Side-chain edits to a nanobody against an archaeal PIN domain

This site poses a mixed chemical problem: nonpolar side chains lie among lysines, arginines, histidines and acidic groups, so a binder must cover the greasy patches without leaving buried polar groups unpaired. The target is a PIN domain-containing protein from a Micrarchaeota archaeon. All structures and binding effects described here are computed, and none is measured.

Target sequence: MRKVLLDTNFLLVPYQFKVDIFTQVEELLEQAHAFIVPSGVIRELENLAKGKGKEGAAARFGIKLIRHHNPEKVESSGNVDDWILSYAKETGAIVATNDRKLRVKLKKNNVKVISLLSRSRVGVV

Starting nanobody: QVQLQESGGGLVQAGGSLRLSCAVSGSIYRILIMDWYRQAPGKQRELVASLSGTGSTIYADSVKGRFTITRDNAKNTVYLQMNSLKPEDTAVYYCHAIATIPESRYGWYEYWGQGTQVTVSS

This is the structural model for those sequences.
């Protein structure tokens, strides 16, 4: 079963862009997969959710989506981006992220990346 | 145009039951999430129950075990069954939906109902 790791900035997309990322990823990947959320990503979302602005609202919505989808939660440590790179290299997980710097590192290491391609679509980059 | 219409509110004694209904009308491609929120006088609006398009449910701790959210796809209606009602359940209850429409099936839109009053007397 292929694993799809969700980064913090990707989990803000549903609110920010009014996009159903879970449905789109399911349609994009024509095979069985499971979503993964690192504990560091959850902590980042929880911290953002304390804010009263649009980013806080996006984080609270992302947390609601996580609660509904109930993805596998994996304990992470240290810098979230570094941990994500190491995990993806070791496991072959696909990484869903919009972070340009992380995306460059992932692609150099032959990790498949899903990102927001337009205001309404996600895809493999 | 998508519209949400709540019904089933009213006055009930503590320990009693009510069933709220939310009829969804208009052109919808897919319902992603259906929620019930409530707002008591002087308090912030809070999530009561949430139902995803795949059947996953979430409940506020204060109502867990007493309230049940369900959907009738044939009637395009979502329900909130409220049992063992308490005075602190008194509030205006709002139906809320996240849905896509045929013209933009990858985007989603937010819709709110007008609210229905639930009053629980001691």
């Amino acid at each position: 079963m292929r694993k799809v790791l969700l980064d913090t900035n990707f989990l803000l997309v549903p609110y920010q862009f009014k996009v159903d990322i879970f449905t789109q990823v399911e349609e994009l990947l024509e095979q069985a997969h499971a979503f993964i959320v690192p504990s560091g990503v959850i902590r980042e979302l929880e911290n953002l959710a304390k804010g009263k602005g649009k980013e806080g609202a996006a984080a609270r919505f992302g947390i609601k989506l996580i609660r509904h989808h109930n993805p596998e939660k994996v304990e992470s440590s240290g810098n979230v981006d570094d941990w994500i790179l190491s995990y993806a290299k070791e496991t072959g997980a696909i990484v869903a992220t919009n972070d340009r710097k992380l995306r460059v590192k992932l692609k150099k290491n032959n990790v498949k990346v899903i990102s927001l391609l337009s205001r309404s679509r996600v895809g493999v980059v | 145009q998508v519209q949400l219409q709540e019904s089933g509110g009213g006055l009930v004694q503590a320990g009693g039951s009510l069933r709220l209904s939310c009829a969804v009308s208009g052109s919808i491609y897919r319902i992603l999430i259906m929620d019930w929120y409530r707002q008591a006088p002087g308090k912030q609006r809070e999530l009561v129950a949430s139902l995803s398009g795949t059947g996953s449910t979430i409940y506020a701790d204060s109502v867990k075990g007493r309230f049940t959210i369900t959907r009738d796809n044939a009637k395009n209606t979502v329900y909130l069954q409220m049992n063992s009602l308490k005075p602190e359940d008194t509030a205006v209850y709002y139906c809320h939906a996240i849905a896509t429409i045929p013209e933009s099936r990858y985007g989603w839109y937010e819709y709110w109902g007008q609210g229905t009053q639930v009053t629980v007397s001691s």

Numbering is sequential along each chain and follows no antibody scheme. Edited residues always belong to the binder, and the residues they contact belong to the target. The starting nanobody is the initial running best.

(1) This variant has leucine in place of Arg30, leucine in place of Ile33, isoleucine in place of Leu51 and tyrosine in place of Trp108. The first three scarcely reach the target. Trp108, in CDR3, lies against target Pro14, Lys18, Val19 and Phe61 and hydrogen-bonds to the Pro14 and Lys18 backbones. The predicted loss is large, with no reliable binding mode. A tyrosine hydroxyl may suit this mostly nonpolar patch poorly, although the edits cannot be separated.

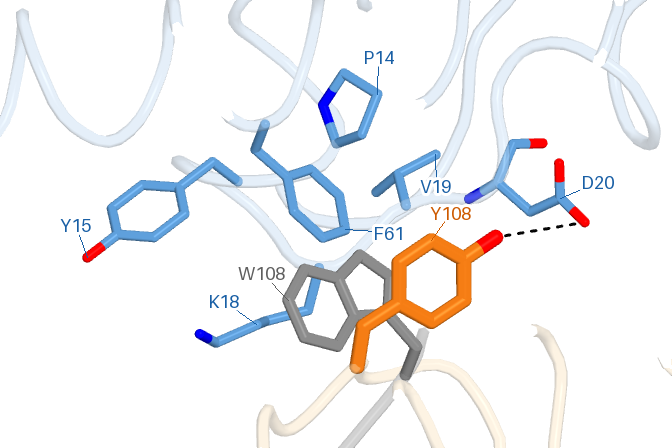
Tyrosine in place of Trp108 near target Pro14, Lys18, Val19 and Phe61, with the old side chain gray, the new one orange and target residues blue. The close-ups each come from a single predicted structure, whose polar contacts are dashed; the text counts only contacts that most of the models share.

(2) Tyrosine goes in place of Leu32, glutamate in place of Leu51, asparagine in place of Tyr59 and valine in place of Ile98. Leu32 rests on target Asp20 and Ile98 on Phe61; the others are peripheral. Predicted binding is essentially unchanged, and the running best stays. Val98 still meets Phe61, while Tyr32 only grazes Asp20 and Thr23. Binder Glu110 gains a salt bridge to target Lys18 and binder Tyr106 loses its backbone hydrogen bond to Gln24, changes that may offset each other.

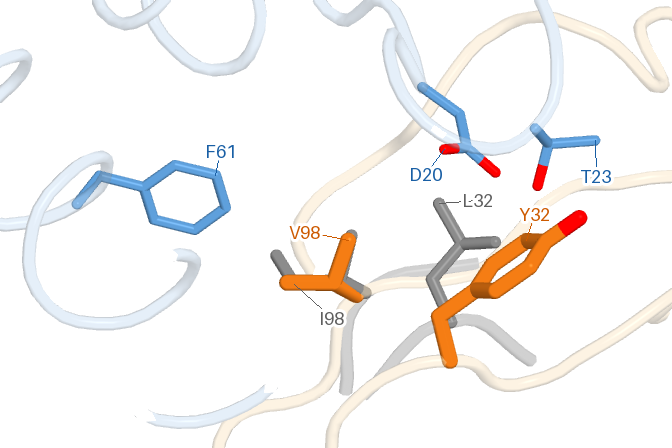
Tyrosine in place of Leu32 and valine in place of Ile98, with target Asp20, Thr23 and Phe61.

(3) CDR2 receives isoleucine in place of Ser52, glutamine in place of Ser56 and valine in place of Thr57. Both serines sit against target His68, which Thr57 only brushes, and Ser56 hydrogen-bonds to its side chain and backbone. A large predicted loss follows, leaving the placement uncertain. Bulkier side chains plausibly crowd the histidine.

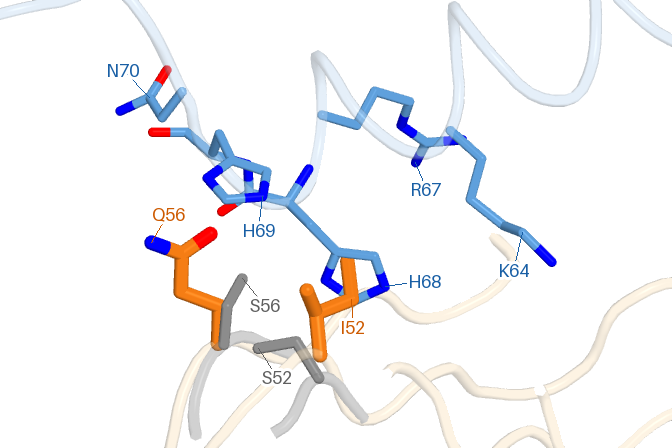
Glutamine in place of Ser56 and isoleucine in place of Ser52, beside target Arg67, His68 and His69.

(4) The edits are serine in place of Asp35, isoleucine in place of Ser50 and serine in place of Trp108. Asp35 forms a salt bridge with target Lys64, Ser50 hydrogen-bonds to His68, and Trp108 covers the Pro14 patch. The variant shows a large predicted loss and no dependable pose, probably because three separate anchors go at once.

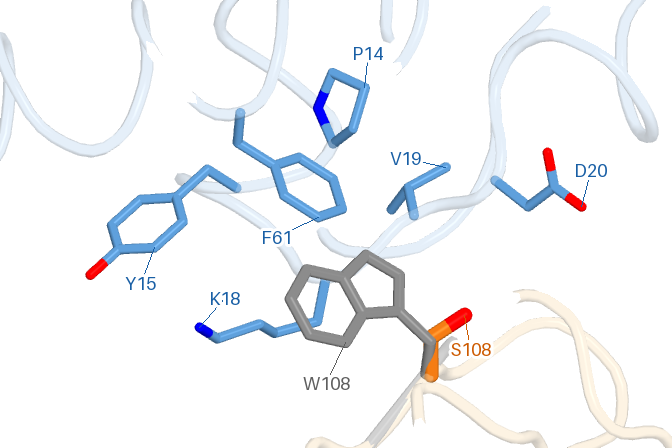
Serine in place of Trp108, with target Pro14, Lys18, Val19 and Phe61.

(5) Here asparagine stands in place of Ser56, serine in place of Tyr106 and histidine in place of Trp108. Ser56 holds target His68 and Trp108 the Pro14 patch, while Tyr106 contacts Gln24 and Arg121 and hydrogen-bonds to Glu27. The model finds no convincing complex, a large predicted loss. Smaller, more polar CDR3 residues likely bury less surface.

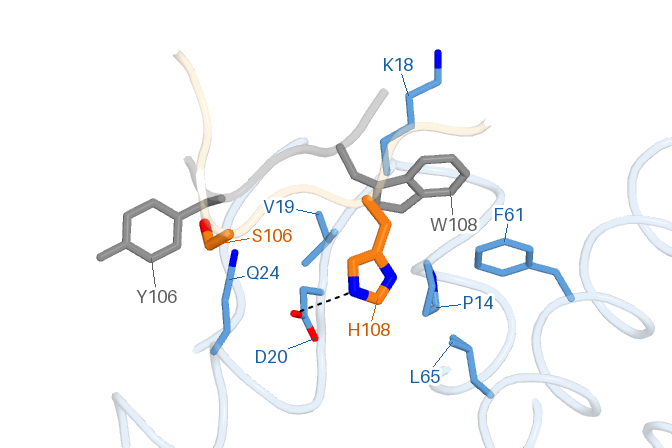
Histidine in place of Trp108 and serine in place of Tyr106, near target Pro14, Val19, Gln24 and Phe61.

(6) This variant carries glutamine in place of Asp35, tryptophan in place of Ile98 and alanine in place of Tyr106, whose original partners include target Lys64, Phe61 and Arg121, respectively. The result is a large predicted loss without a settled pose. Glutamine lacks the charge for a salt bridge, tryptophan may be too large, and alanine offers little packing surface.

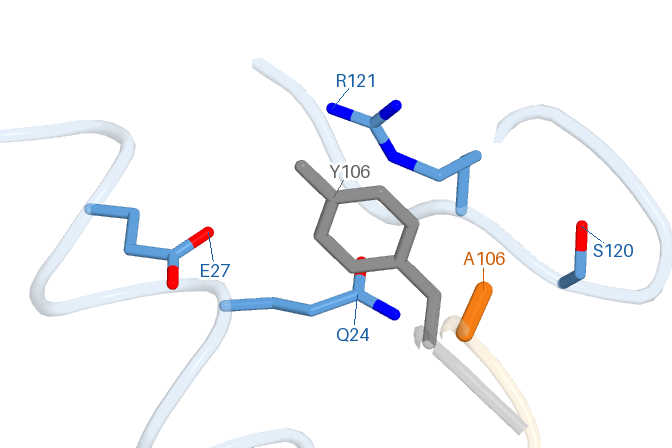
Alanine in place of Tyr106, with target Gln24, Glu27 and Arg121.

(7) Lysine is put in place of Arg30, threonine in place of Ser56, threonine in place of Ile58 and glutamate in place of Tyr106. Arg30 skims target Thr23, Ser56 bonds to His68, Ile58 lies on Arg67 and His68, and Tyr106 spans Gln24, Glu27 and Arg121. The predicted loss is large and the geometry unresolved. Glutamate might pair with Arg121, but could also repel Glu27, and the threonines may disturb the fit around His68.

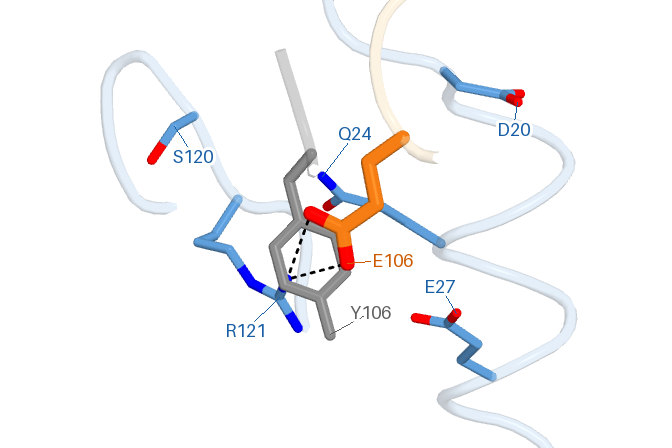
Glutamate in place of Tyr106, among target Gln24, Glu27 and Arg121.

(8) The variant has tyrosine in place of Ile33, methionine in place of Gly107, phenylalanine in place of Trp108 and threonine in place of Tyr109. Ile33 grazes target Lys64, Leu65 and His68, Gly107 grazes Lys18, Trp108 covers the Pro14 patch, and Tyr109 has no steady partner. A clear predicted gain makes this the running best, with all four edits carried forward. Tyr33 packs against target Leu65 and His68 and hydrogen-bonds to His69, and Met107 reaches Ser120. Phe108 keeps the packing and the Lys18 backbone bond but loses the bond to Pro14. Binder Ser56 adds a backbone bond to target His68, while binder Tyr37 and Tyr106 lose bonds to target Lys64 and Gln24. The added packing likely outweighs these costs, though no single edit can be credited.

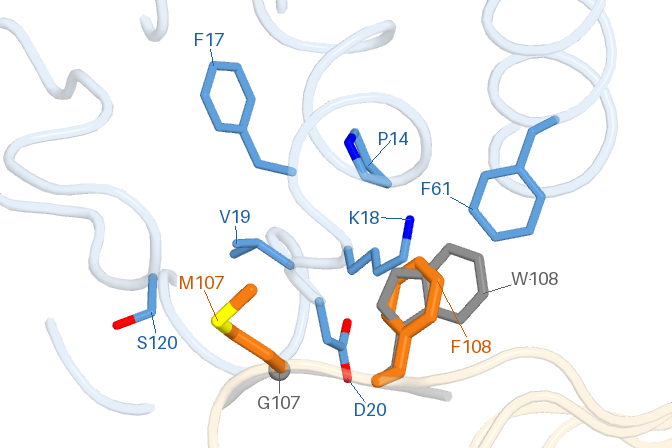
Phenylalanine in place of Trp108 and methionine in place of Gly107, with target Pro14, Lys18, Val19, Phe61 and Ser120.

(9) The edits are asparagine in place of Arg30, threonine in place of Ser52, asparagine in place of Ser56 and glutamine in place of Tyr106. Arg30 is marginal, the serines contact target His68, and Tyr106 now packs only against Arg121. A large predicted loss results, with no trustworthy pose. Even modest bulk may be excessive beside His68, and glutamine lacks a ring to lay against arginine.

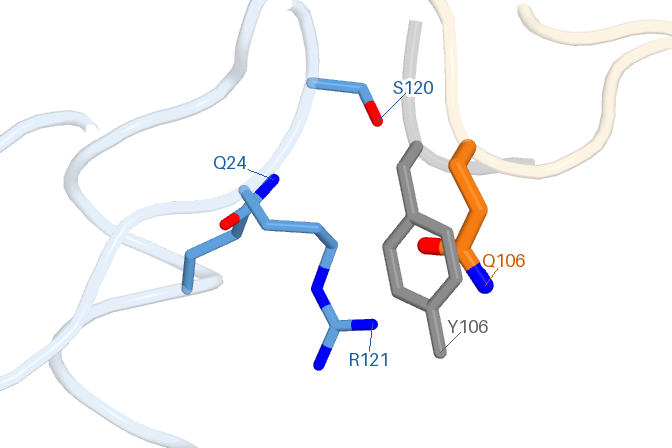
Glutamine in place of Tyr106, near target Gln24, Ser120 and Arg121.

(10) Aspartate goes in place of Tyr33, phenylalanine in place of Tyr59 and glutamate in place of Tyr106. These tyrosines contact, respectively, target Leu65, His68 and His69; Arg67, through the binder backbone; and Arg121. The complex becomes indeterminate, a large predicted loss. Phenylalanine could keep a backbone bond, so trading two packed rings for carboxylates is the likelier cause.

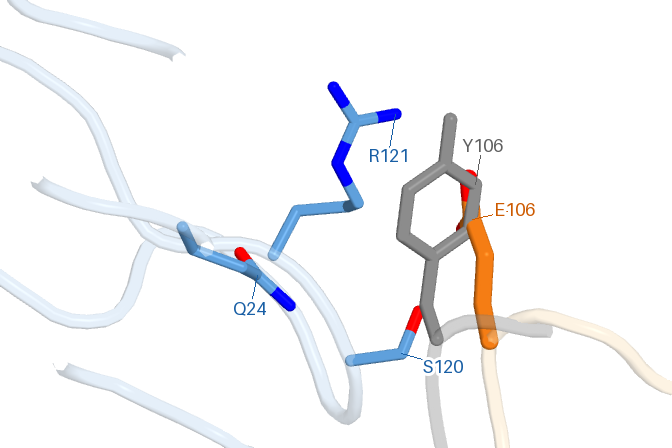
Glutamate in place of Tyr106, with target Gln24, Ser120 and Arg121.

(11) This variant combines threonine in place of Ser50, asparagine in place of Ser52, asparagine in place of Tyr59 and tyrosine in place of Glu110. The serines meet target His68, the Tyr59 backbone bonds to Arg67, and Glu110 brushes Tyr15. It suffers a large predicted loss and adopts no clear pose. Asn59 is tolerated in variant 2, so suspicion falls more on crowding at His68 or removal of an acid near target Lys18.

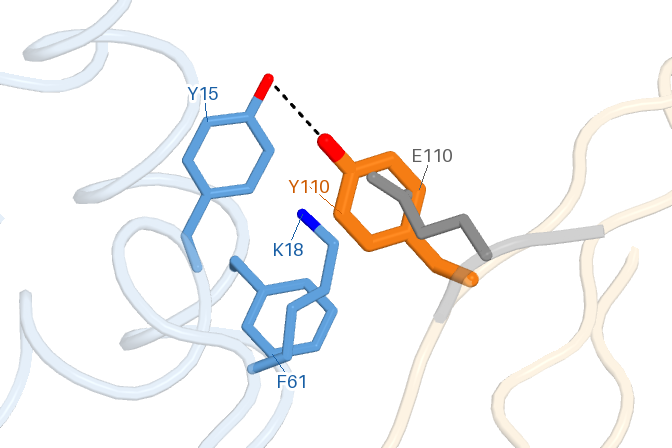
Tyrosine in place of Glu110, beside target Tyr15, Lys18 and Phe61.

(12) Arginine stands in place of Leu32, histidine in place of Ser52, glutamine in place of Ile58 and glutamate in place of His96. The old residues contact, in order, target Asp20, His68, both Arg67 and His68, and, faintly, Lys64. The outcome is a large predicted loss with no credible placement. The new charges look complementary to Asp20 and Lys64, but may not compensate for disrupted packing around His68.

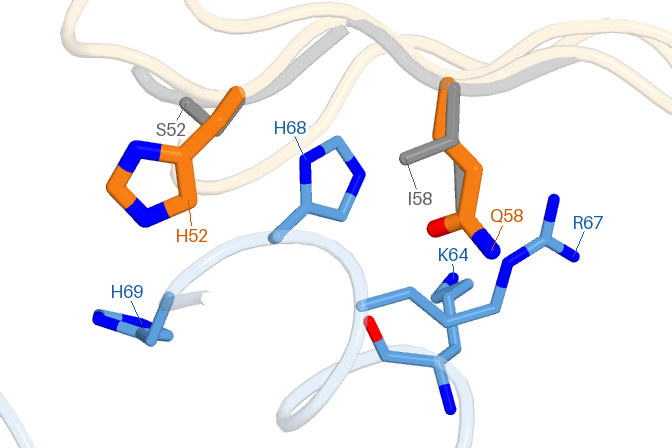
Glutamine in place of Ile58 and histidine in place of Ser52, with target Lys64, Arg67 and His68.

(13) The variant has lysine in place of Leu32, asparagine in place of Ser50 and aspartate in place of Phe108, which touch target Asp20, His68 and the Pro14 patch, respectively. The predicted loss is large, and no firm pose emerges. Burying a carboxylate against proline, valine and phenylalanine is probably costly, even with target Lys18 nearby.

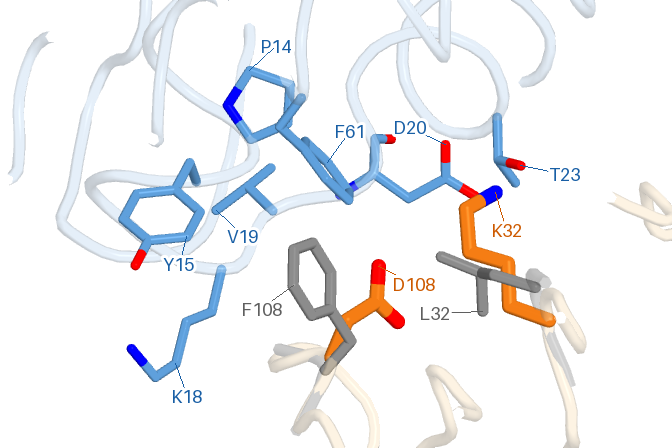
Aspartate in place of Phe108 and lysine in place of Leu32, near target Pro14, Lys18, Val19, Asp20 and Phe61.

(14) The edits are phenylalanine in place of Tyr29, serine in place of Ile98 and lysine in place of Arg105. Only Ile98 has a steady partner, target Phe61. The variant gives a clear predicted gain and becomes the running best, retaining all three edits. Ser98 hardly reaches Phe61, Phe29 and Lys105 make no lasting contact, and binder Ile58 now also packs against target Lys64. These contacts do not readily explain the gain.

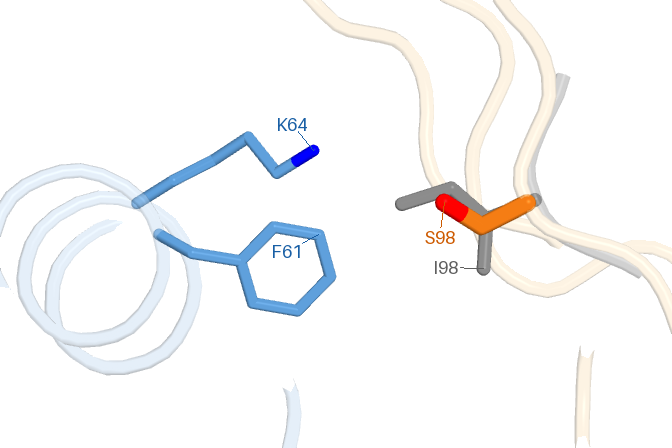
Serine in place of Ile98, with target Phe61 and Lys64.

(15) Tyrosine goes in place of Asp35, histidine in place of Tyr59 and asparagine in place of Phe108. Asp35 pairs with target Lys64, the Tyr59 backbone with Arg67, and Phe108 covers the Pro14 patch. No well-defined complex remains, and the predicted loss is large. Giving up both the salt bridge and the nonpolar ring is the probable reason.

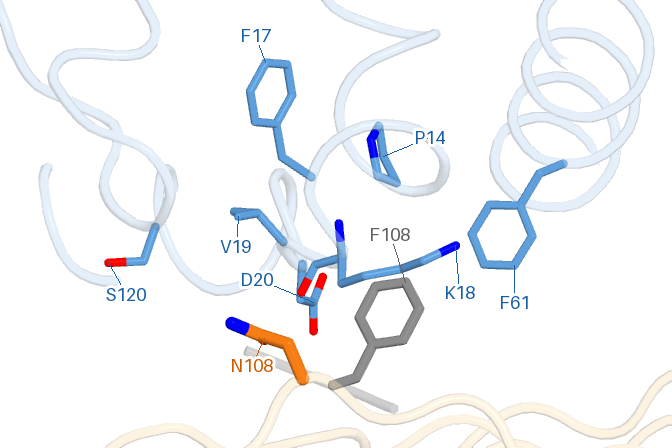
Asparagine in place of Phe108, among target Pro14, Lys18, Val19 and Phe61.

The overall best is variant 14, which includes the edits of variant 8. It has a confidently modelled interface and a large predicted gain over the start.

Final sequence: QVQLQESGGGLVQAGGSLRLSCAVSGSIFRILYMDWYRQAPGKQRELVASLSGTGSTIYADSVKGRFTITRDNAKNTVYLQMNSLKPEDTAVYYCHASATIPESKYMFTEYWGQGTQVTVSS

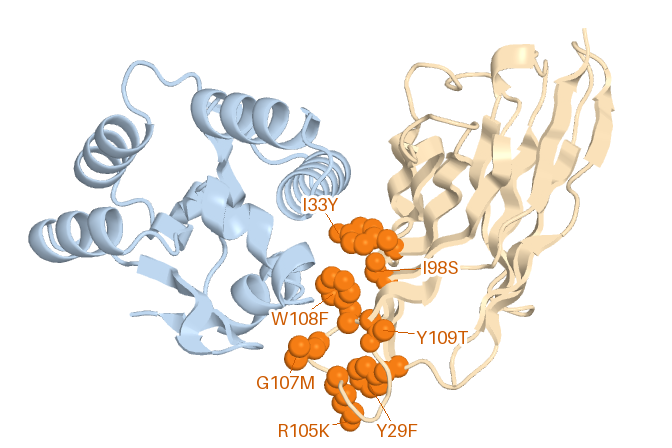
The final complex, with the target pale blue, the binder pale orange and side chains that differ from the start as orange spheres.

The predictions favor a binder that grips two regions. On target Pro14, Lys18, Val19 and Phe61, they favor phenylalanine or tryptophan at binder position 108, with a backbone hydrogen bond to Lys18 and with Tyr106 and Met107 extending onto target Arg121 and Ser120. Around target His68, they favor small serines at binder positions 50, 52 and 56, flanked by Tyr33 and Ile58. Binder Asp35, Glu110 and Arg30 form salt bridges to target Lys64, Lys18 and Asp20, respectively, while position 98 needs no bulky side chain.

Because edits always come in groups, each preference remains an inference. The predictions argue against enlarging the three serines, neutralizing Asp35, removing the ring of Tyr106, or placing a small or polar side chain, tyrosine included, at position 108.